Target, a bacterial ApeI dehydratase-like domain-containing protein: MTKNEQEAWYSLTNIKRTSSNEIFADAIAYENSPWFSGHFPGEPILPGVAQLGMVFNVIKRVCGKNWKISGVKRVKFKRIIKPGDKIKIITNKKDDENSLHTFQVMVDSHIACSGILAVEKITDKNIG

Starting design, a 64-residue minibinder: QLFVNAKNLALGVPDEVTVEFKDEAAFERFLERLKKYMRENGFSEAEVEAMEKEMKEYYAKQLQ

Predicted complex (target, then binder):
């Protein structure tokens, strides 16, 4: 199994750096994903950890793949996100070591989820 | 481990929203998929275990 098998649940597009510390990305969660059909028949909901996974992948696409999540802080959910929703992800780096990132996950210009993602560099992973 | 509200983190819902599982099998399938997803997306085993513990407590309260 490979992660490039389209991340099972969603795709990220239009990833762009809008400043030295800020990244925007668009995302779409697939409506036909088995993960959503198993997440409440008739009421598909994008799980909170899936939202954090999207944010983490945005960070990795820009900062490199040698990172792991070391913590999540002050995460707040304000709206349910469903498959098919137009999702925008905004991240802002808070430190020079790329270890702390604020994030917002937005639908229809409203914040659905926000918080702080702490990441830690993996120094022992082979790179090739 | 900063899952202040693990139920909301797992489910992606605001604090006031309650989600009911049809039965224990449905809950266990959701939980196993969630754990697998977390591991594939960079969450630590400590975070997976903490989320699992909180979700089991959440489900147990639904059975009261």
């Amino acid at each position: 199994m490979t992660k490039n098998e389209q991340e099972a649940w969603y795709s990220l597009t239009n990833i762009k750096r809008t400043s030295s510390n800020e990244i925007f990305a668009d995302a779409i969660a697939y409506e036909n994903s088995p993960w959503f059909s198993g997440h409440f028949p008739g009421e598909p909901i994008l799980p909170g950890v899936a939202q954090l996974g999207m944010v983490f992948n945005v960070i990795k696409r820009v900062c490199g793949k040698n990172w792991k999540i070391s913590g999540v802080k002050r995460v707040k959910f304000k709206r349910i996100i469903k498959p098919g929703d137009k999702i925008k992800i905004i991240t802002n780096k808070k430190d020079d070591e790329n270890s702390l990132h604020t994030f917002q996950v937005m639908v229809d210009s409203h914040i659905a989820c926000s918080g702080i993602l702490a990441v830690e560099k993996i120094t022992d992973k082979n790179i090739g | 481990q900063l899952f202040v509200n693990a139920k909301n983190l797992a489910l992606g819902v605001p604090d006031e929203v309650t989600v009911e599982f049809k039965d224990e099998a449905a809950f266990e399938r959701f939980l196993e998929r969630l754990k697998k997803y977390m591991r594939e997306n960079g969450f630590s085993e400590a975070e997976v275990e903490a989320m699992e513990k909180e979700m089991k407590e959440y489900y147990a309260k639904q059975l009261q």

The site spans the target's helix around Val49, a strand running from Lys68 to Lys73, and loops bearing Phe40, Ile45 and Phe77. All structures and binding outcomes here are computer predictions, not measurements. Each trial mutates the reference, the best binder so far, and is compared with it. Residues belong to the binder unless marked as the target's.

Q: Loop residue Val13 lies against target Ile45 and Ile80, Arg39 in helix 1 has no stable contact, and Glu47 in helix 2 grazes target Ile69 and Ser70. Are Val13 to Ile, Arg39 to Lys and Glu47 to Leu together beneficial, detrimental or neutral?

A: Strongly beneficial, in prediction; all three enter the reference. Ile13 keeps the same partners and Lys39 stays free. Leu47 settles against target Ile69 and Ser70, while Ser44 gains a backbone hydrogen bond to target Ile69. Replacing a charge with a nonpolar group plausibly suits this strand, though no mutation is isolated.

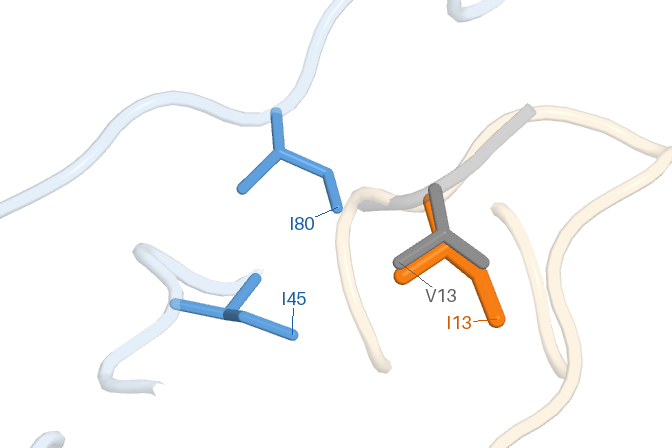
Val13 to Ile beside target Ile45 and Ile80, with the old side chain gray, the new orange and target residues blue. Throughout, dashed lines are the polar contacts of just the one model drawn; the discussion ignores those that don't recur across predictions.

Q: Loop residue Gly42 shares a backbone hydrogen bond with target Ile69, which Leu47 also contacts. Would Gly42 to Asp with Leu47 to Gln loosen the binder's grip?

A: Yes, the predicted grip loosens greatly. Asp42 reaches target Phe56 and forms a salt bridge with target Lys60, but Gln47 only skims the strand, and positions 42 and 44 lose their backbone bonds. The salt bridge apparently cannot compensate.

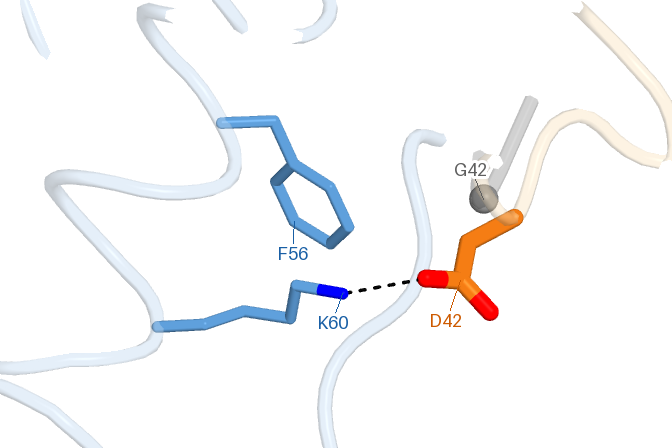
Gly42 to Asp, with target Phe56 and Lys60.

Q: Leu47 rests on target Ile69 and Ser70. With Leu47 to Ser alone, does the binder hold on as well?

A: No, it is predicted to hold far less well. Ser47 makes no lasting contact, and Ser44 loses its backbone bond. Serine is probably too small and polar to cover the strand.

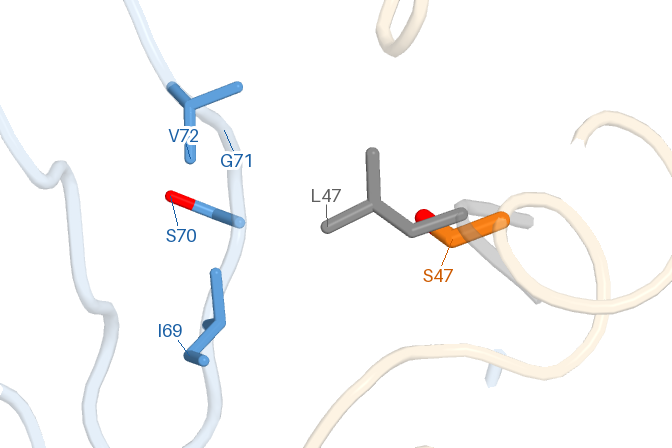
Leu47 to Ser, with target Ile69 through Val72.

Q: Loop residue Leu2 brushes target Val72, and Ile13 contacts target Ile45 and Ile80. Is Leu2 to Trp with Ile13 to Leu affinity-enhancing, affinity-reducing or neutral?

A: Affinity-reducing, as modelled. Both new side chains keep their predecessors' partners, so the contacts do not explain the drop.

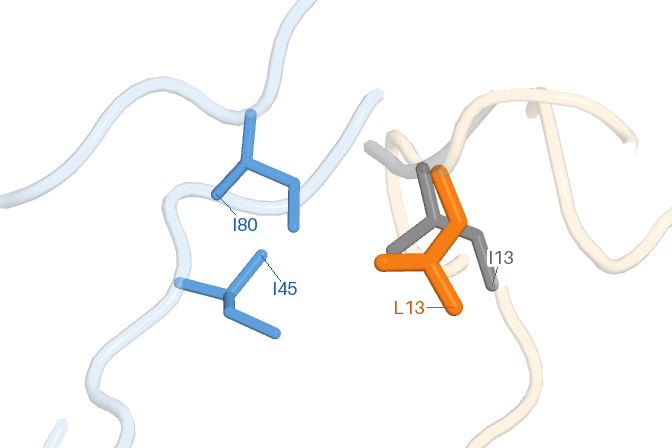
Ile13 to Leu, with target Ile45 and Ile80.

Q: In the loops, Ala10 grazes target Pro47 and Gly48, Leu11 contacts target Phe40, and Gly42 bonds to target Ile69. Do Ala10 to Leu, Leu11 to Trp and Gly42 to Glu leave binding unchanged?

A: No, predicted binding falls sharply. Leu10 and Trp11 find no new partners, and Pro14 loses target Phe77. Glu42 keeps the backbone bond and adds target Phe56, Lys68 and a salt bridge to Lys60. The added bulk may disturb the loops, but the cause is unresolved.

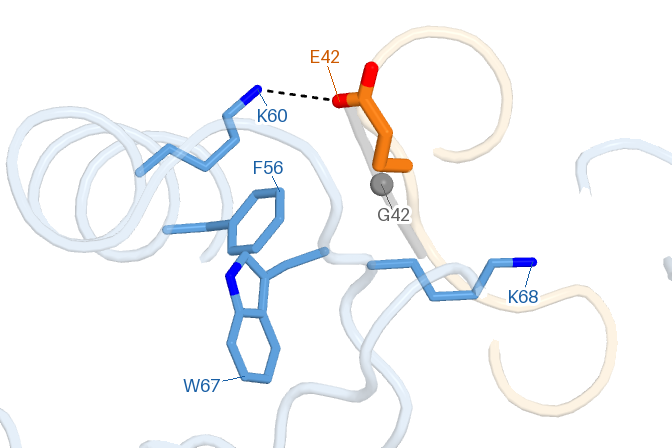
Gly42 to Glu, with target Phe56, Lys60, Trp67 and Lys68.

Q: Loop residue Pro14 sits against target Phe77 and Lys78. Does Pro14 to Phe improve or worsen binding?

A: It worsens predicted binding, although Phe14 keeps both partners and adds target Arg79 and Ile80. Proline restricts the backbone, and that stiffness may matter more than extra contact.

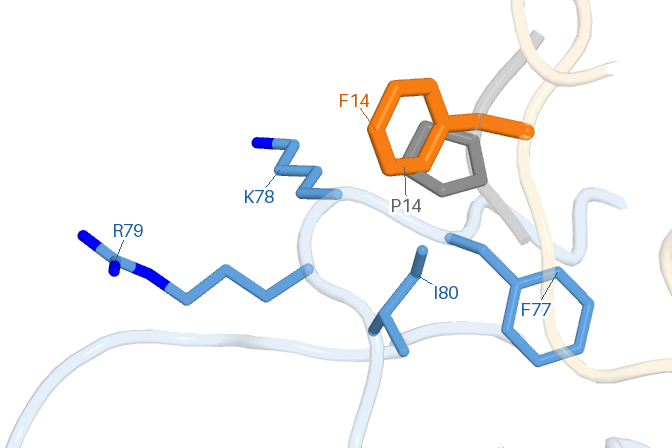
Pro14 to Phe, with target Phe77 through Ile80.

Q: In the loops, Ile13 contacts target Ile45 and Ile80, Phe21 meets target Phe40, and Phe43 nestles among target Val49, Leu52 and Ile69. How would you label Ile13 to Met, Phe21 to Tyr and Phe43 to Tyr together?

A: Highly detrimental, by prediction. Met13 makes only glancing contact and Tyr21 has no regular partner. Tyr43 hydrogen-bonds to the backbone of target Val49 but loses target Leu52. Hydroxyl groups may fit these nonpolar spots poorly, though any of the three could be responsible.

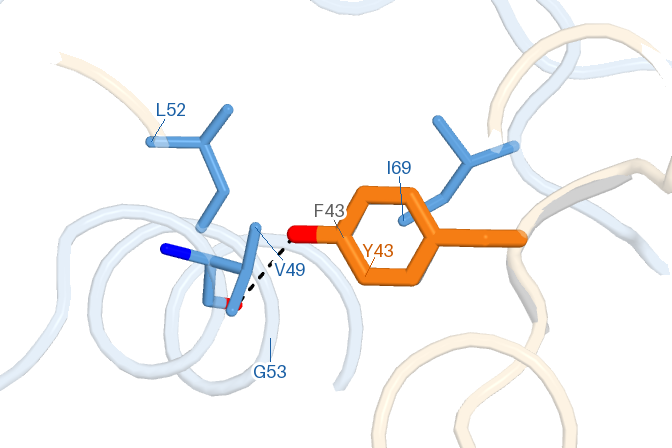
Phe43 to Tyr, with target Val49, Leu52, Gly53 and Ile69.

Q: Gly42 holds target Ile69 through its backbone. Would Gly42 to Trp alone cost the binder grip?

A: Yes, its modelled grip loosens. Trp42 retains the bond and adds contact with target Phe56, Lys60 and Lys68. This loop may need a backbone shape that glycine adopts most easily, which would also fit the Asp and Glu variants.

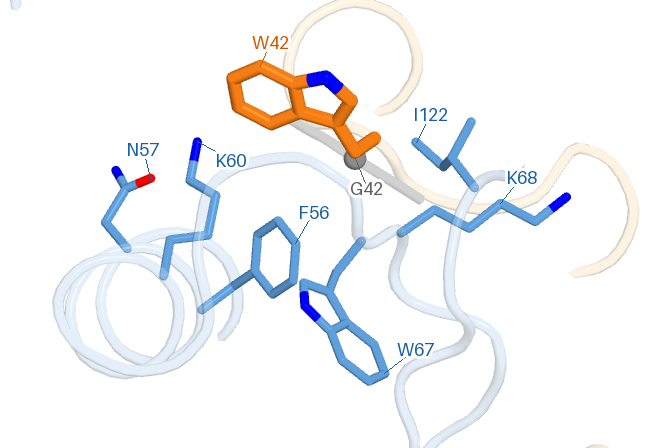
Gly42 to Trp, with nearby target residues including Phe56, Lys60 and Lys68.

Q: Met38 in helix 1 touches target Val49, while Phe43 touches target Val49, Leu52 and Ile69. After Met38 to Tyr and Phe43 to Leu, does the binder hold as well?

A: No, its predicted hold is much weaker. Tyr38 stays on target Val49, but Leu43 retains only target Ile69, and Gly42 loses its backbone bond. Leucine may be too small to bridge the target's helix and strand, though Tyr38 could contribute.

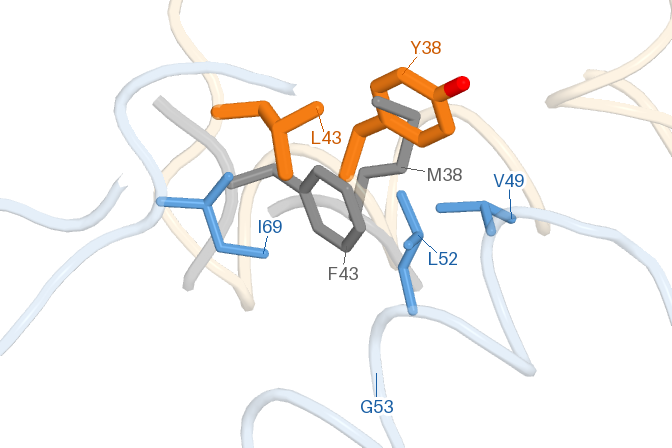
Phe43 to Leu and Met38 to Tyr, with target Val49, Leu52, Gly53 and Ile69.

Q: Loop residue Ser44 makes a backbone hydrogen bond to target Ile69. Does Ser44 to Trp class as affinity-enhancing, affinity-reducing or neutral?

A: About neutral in prediction, so Ser44 stays. Trp44 lies along target Ile69 through Val72, but the bond disappears and Leu47 loses target Ile69 and Ser70. Gains and losses seem to cancel.

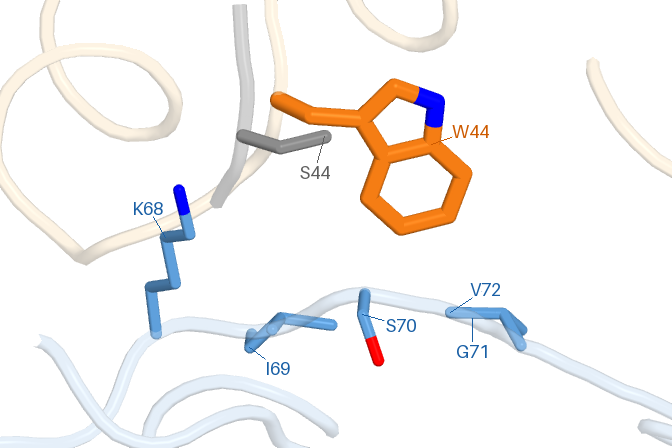
Ser44 to Trp, with target Lys68 through Val72.

Q: Leu34 in helix 1 leans on target Val49. Is binding unchanged by Leu34 to Gly?

A: No, predicted binding rises, and Gly34 joins the reference. It only brushes target Trp35, while Phe43 gains target Gly53 and Leu9 loses a backbone bond to target Gly48. Glycine usually destabilizes helices, but removing bulk here may let neighbours settle closer.

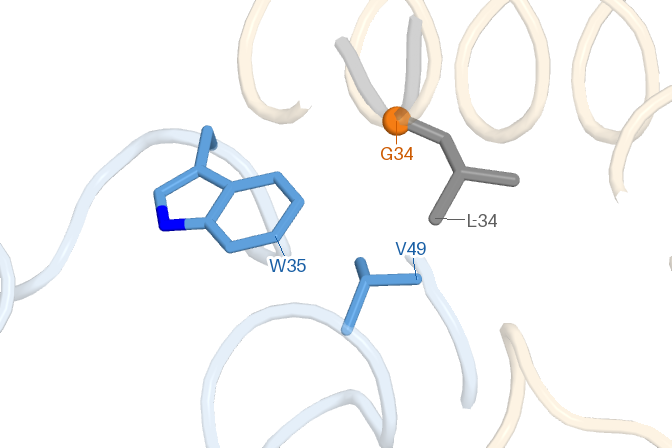
Leu34 to Gly, with target Trp35 and Val49.

Q: Phe21 contacts target Phe40, Tyr37 in helix 1 covers target Val49, Ala50 and Gly53, and Gly42 bonds to target Ile69. Do Phe21 to Lys, Tyr37 to Ser and Gly42 to Arg improve or worsen binding?

A: They worsen predicted binding severely. The binder cannot be placed reliably, so new contacts are unknown. Losing two aromatic rings along with the loop glycine may remove too much support.

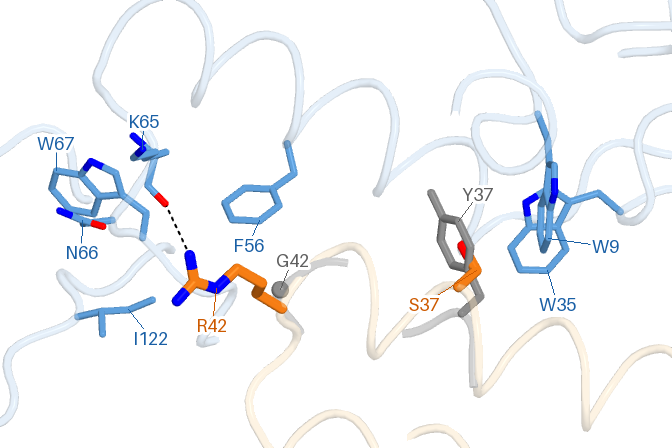
Tyr37 to Ser and Gly42 to Arg, with target residues including Trp9, Trp35, Phe56 and Trp67.

Q: Leu11 and Phe21 both rest against target Phe40. Is Leu11 to Gln with Phe21 to His beneficial, detrimental or neutral?

A: Very detrimental, as computed. His21 stays on target Phe40, Gln11 instead hydrogen-bonds to target His39, and Tyr37 loses target Val49 and Ala50. The target's Phe40 ring probably prefers nonpolar neighbours.

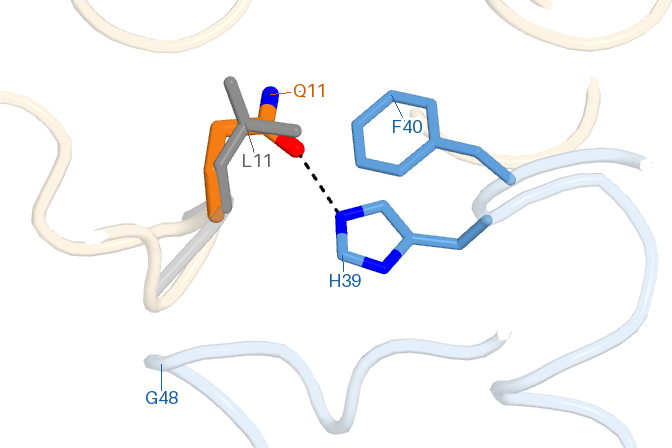
Leu11 to Gln, with target His39, Phe40 and Gly48.

Q: Phe30 in helix 1 meets target His39, and Phe43 contacts target Val49, Leu52, Gly53 and Ile69. Would Phe30 to Tyr with Phe43 to Leu lose grip?

A: Yes, a great deal of predicted grip. Tyr30 adds target Pro47, but Leu43 again keeps only target Ile69, and Gly42 and Ser44 lose their backbone bonds. The repetition points toward Leu43, without isolating it.

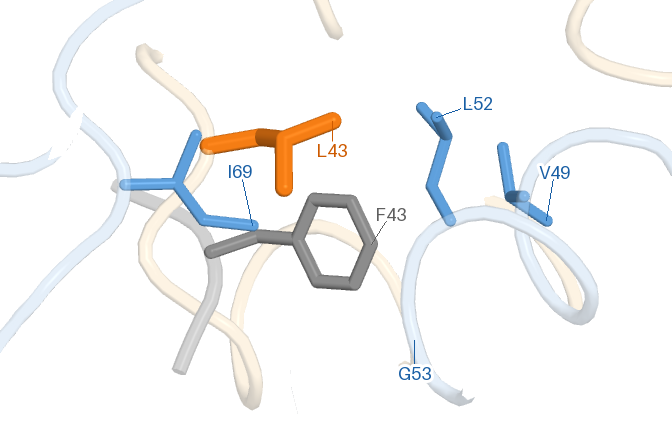
Phe43 to Leu, with target Val49, Leu52, Gly53 and Ile69.

Q: Leu47 now covers target Ile69, Ser70 and Gly71. Does the Leu47 to Ile variant hold on as well?

A: No, its modelled hold is far weaker. Ile47 has the same partners, though Phe43 loses target Gly53, so contacts explain little. Isoleucine branches nearer the backbone and may fit this helix position less well.

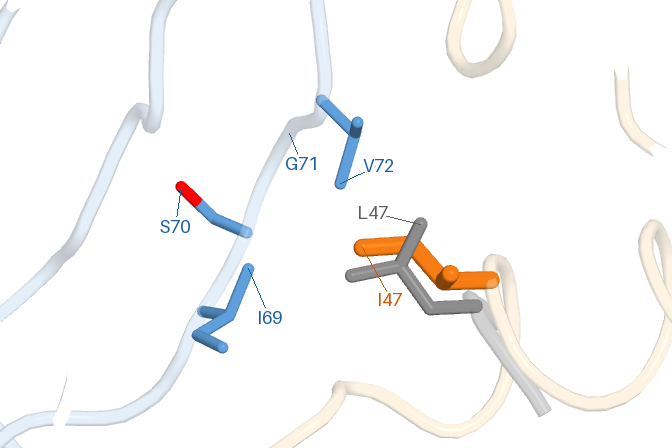
Leu47 to Ile, with target Ile69 through Val72.

Q: Loop residue Glu20 grazes target Phe40; in helix 1, Arg29 grazes target His39 and Phe30 rests on it. How would you classify Glu20 to Arg, Arg29 to Lys and Phe30 to Leu together?

A: Affinity-reducing, in prediction. Arg20 remains marginal, Lys29 has no persistent contact, and Leu30 touches target Gly38, His39 and Phe40. Losing an aromatic partner for target His39 may matter, but the contacts give no clear cause.

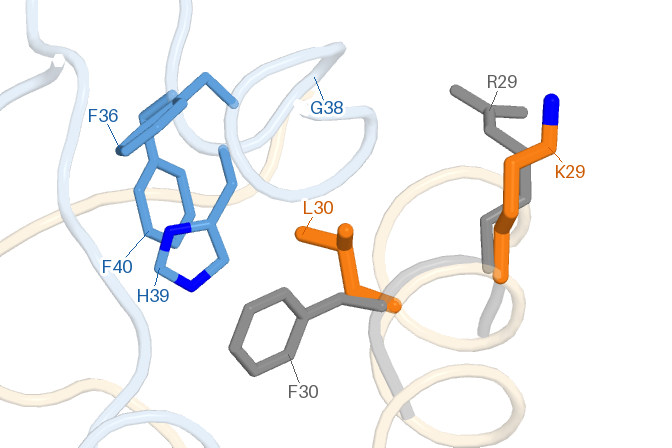
Phe30 to Leu and Arg29 to Lys, with target Phe36, Gly38, His39 and Phe40.

Q: Loop residue Asn5 brushes target Val75, and Arg33 in helix 1 hydrogen-bonds to the backbone of target Pro34. Do Asn5 to Asp and Arg33 to Trp leave binding unchanged?

A: No, predicted binding goes up, and both enter the reference. Asp5 makes backbone hydrogen bonds with target Val72, Arg74 and Val75. It also touches target Lys73, and its side chain bonds to the backbone of target Arg74. Trp33 lies against target Trp35, Pro47 and Val49. Acid beside basic residues and a broad ring on a nonpolar patch could each help.

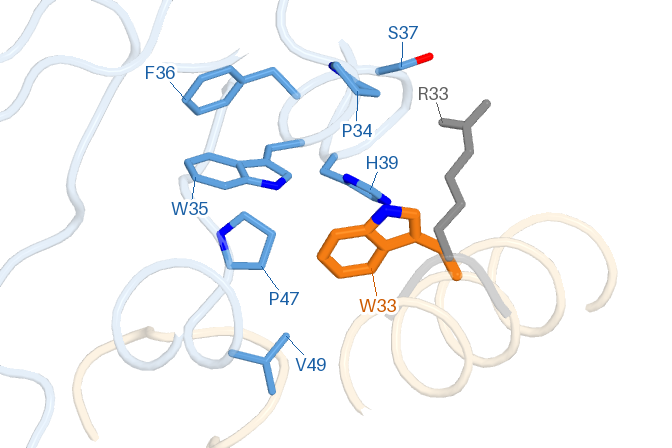
Arg33 to Trp, with nearby target residues including Pro34, Trp35, Pro47 and Val49.

Q: Glu40 in helix 1 just reaches target Met1 and Thr2. Does Glu40 to Leu improve or worsen binding?

A: Neither; the prediction is about the same, and Glu40 stays. Leu40 finds no stable partner and Leu2 loses target Ser70. Position 40 appears peripheral.

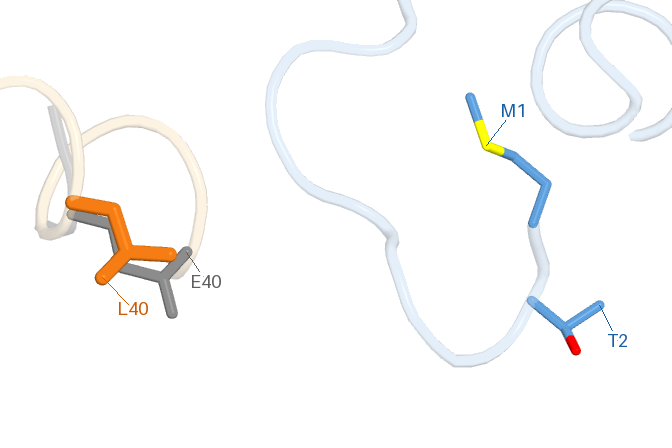
Glu40 to Leu, with target Met1 and Thr2.

The best design overall carries Asn5 to Asp, Val13 to Ile, Arg33 to Trp, Leu34 to Gly, Arg39 to Lys and Glu47 to Leu. Its interface is confidently modelled, and its predicted binding far exceeds the start's.

Final design: QLFVDAKNLALGIPDEVTVEFKDEAAFERFLEWGKKYMKENGFSEALVEAMEKEMKEYYAKQLQ

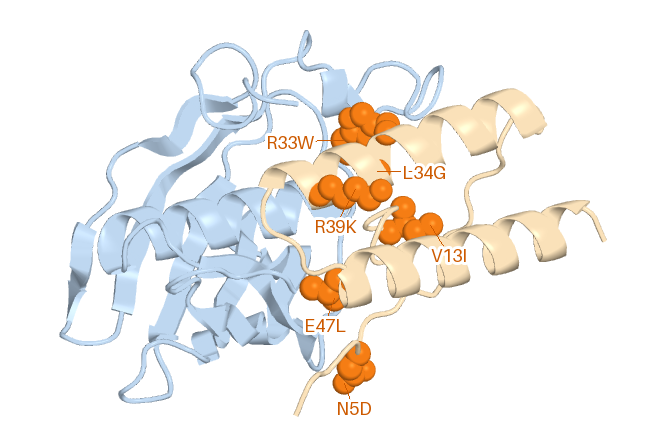
The final complex, with the target pale blue, the binder pale orange and side chains that differ from the start as orange spheres.

The predictions favor close-fitting nonpolar side chains supported by backbone hydrogen bonds. Along the target's strand, they favor Leu47, with Gly42 and Ser44 bonding to target Ile69 and Phe43 bridging to target Val49 and Leu52. Around target Trp35 and Val49, they favor aromatic Trp33 and Tyr37 beside a tiny Gly34. Leu11 and Phe21 cover target Phe40, Phe30 meets target His39, Ile13 meets target Ile45 and Ile80, and rigid Pro14 lies by target Phe77. Asp5 supplies polar bonds near target Arg74. Evidence is firmest at positions 14, 34, 42 and 47, where single mutations shift the outcome.

The predictions argue against adding a side chain at 42, enlarging Pro14, or putting a polar residue or isoleucine at 47. More tentatively, they discourage replacing Phe43 or placing polar groups against target Phe40. Extra contacts, even salt bridges, do not by themselves bring better predicted binding.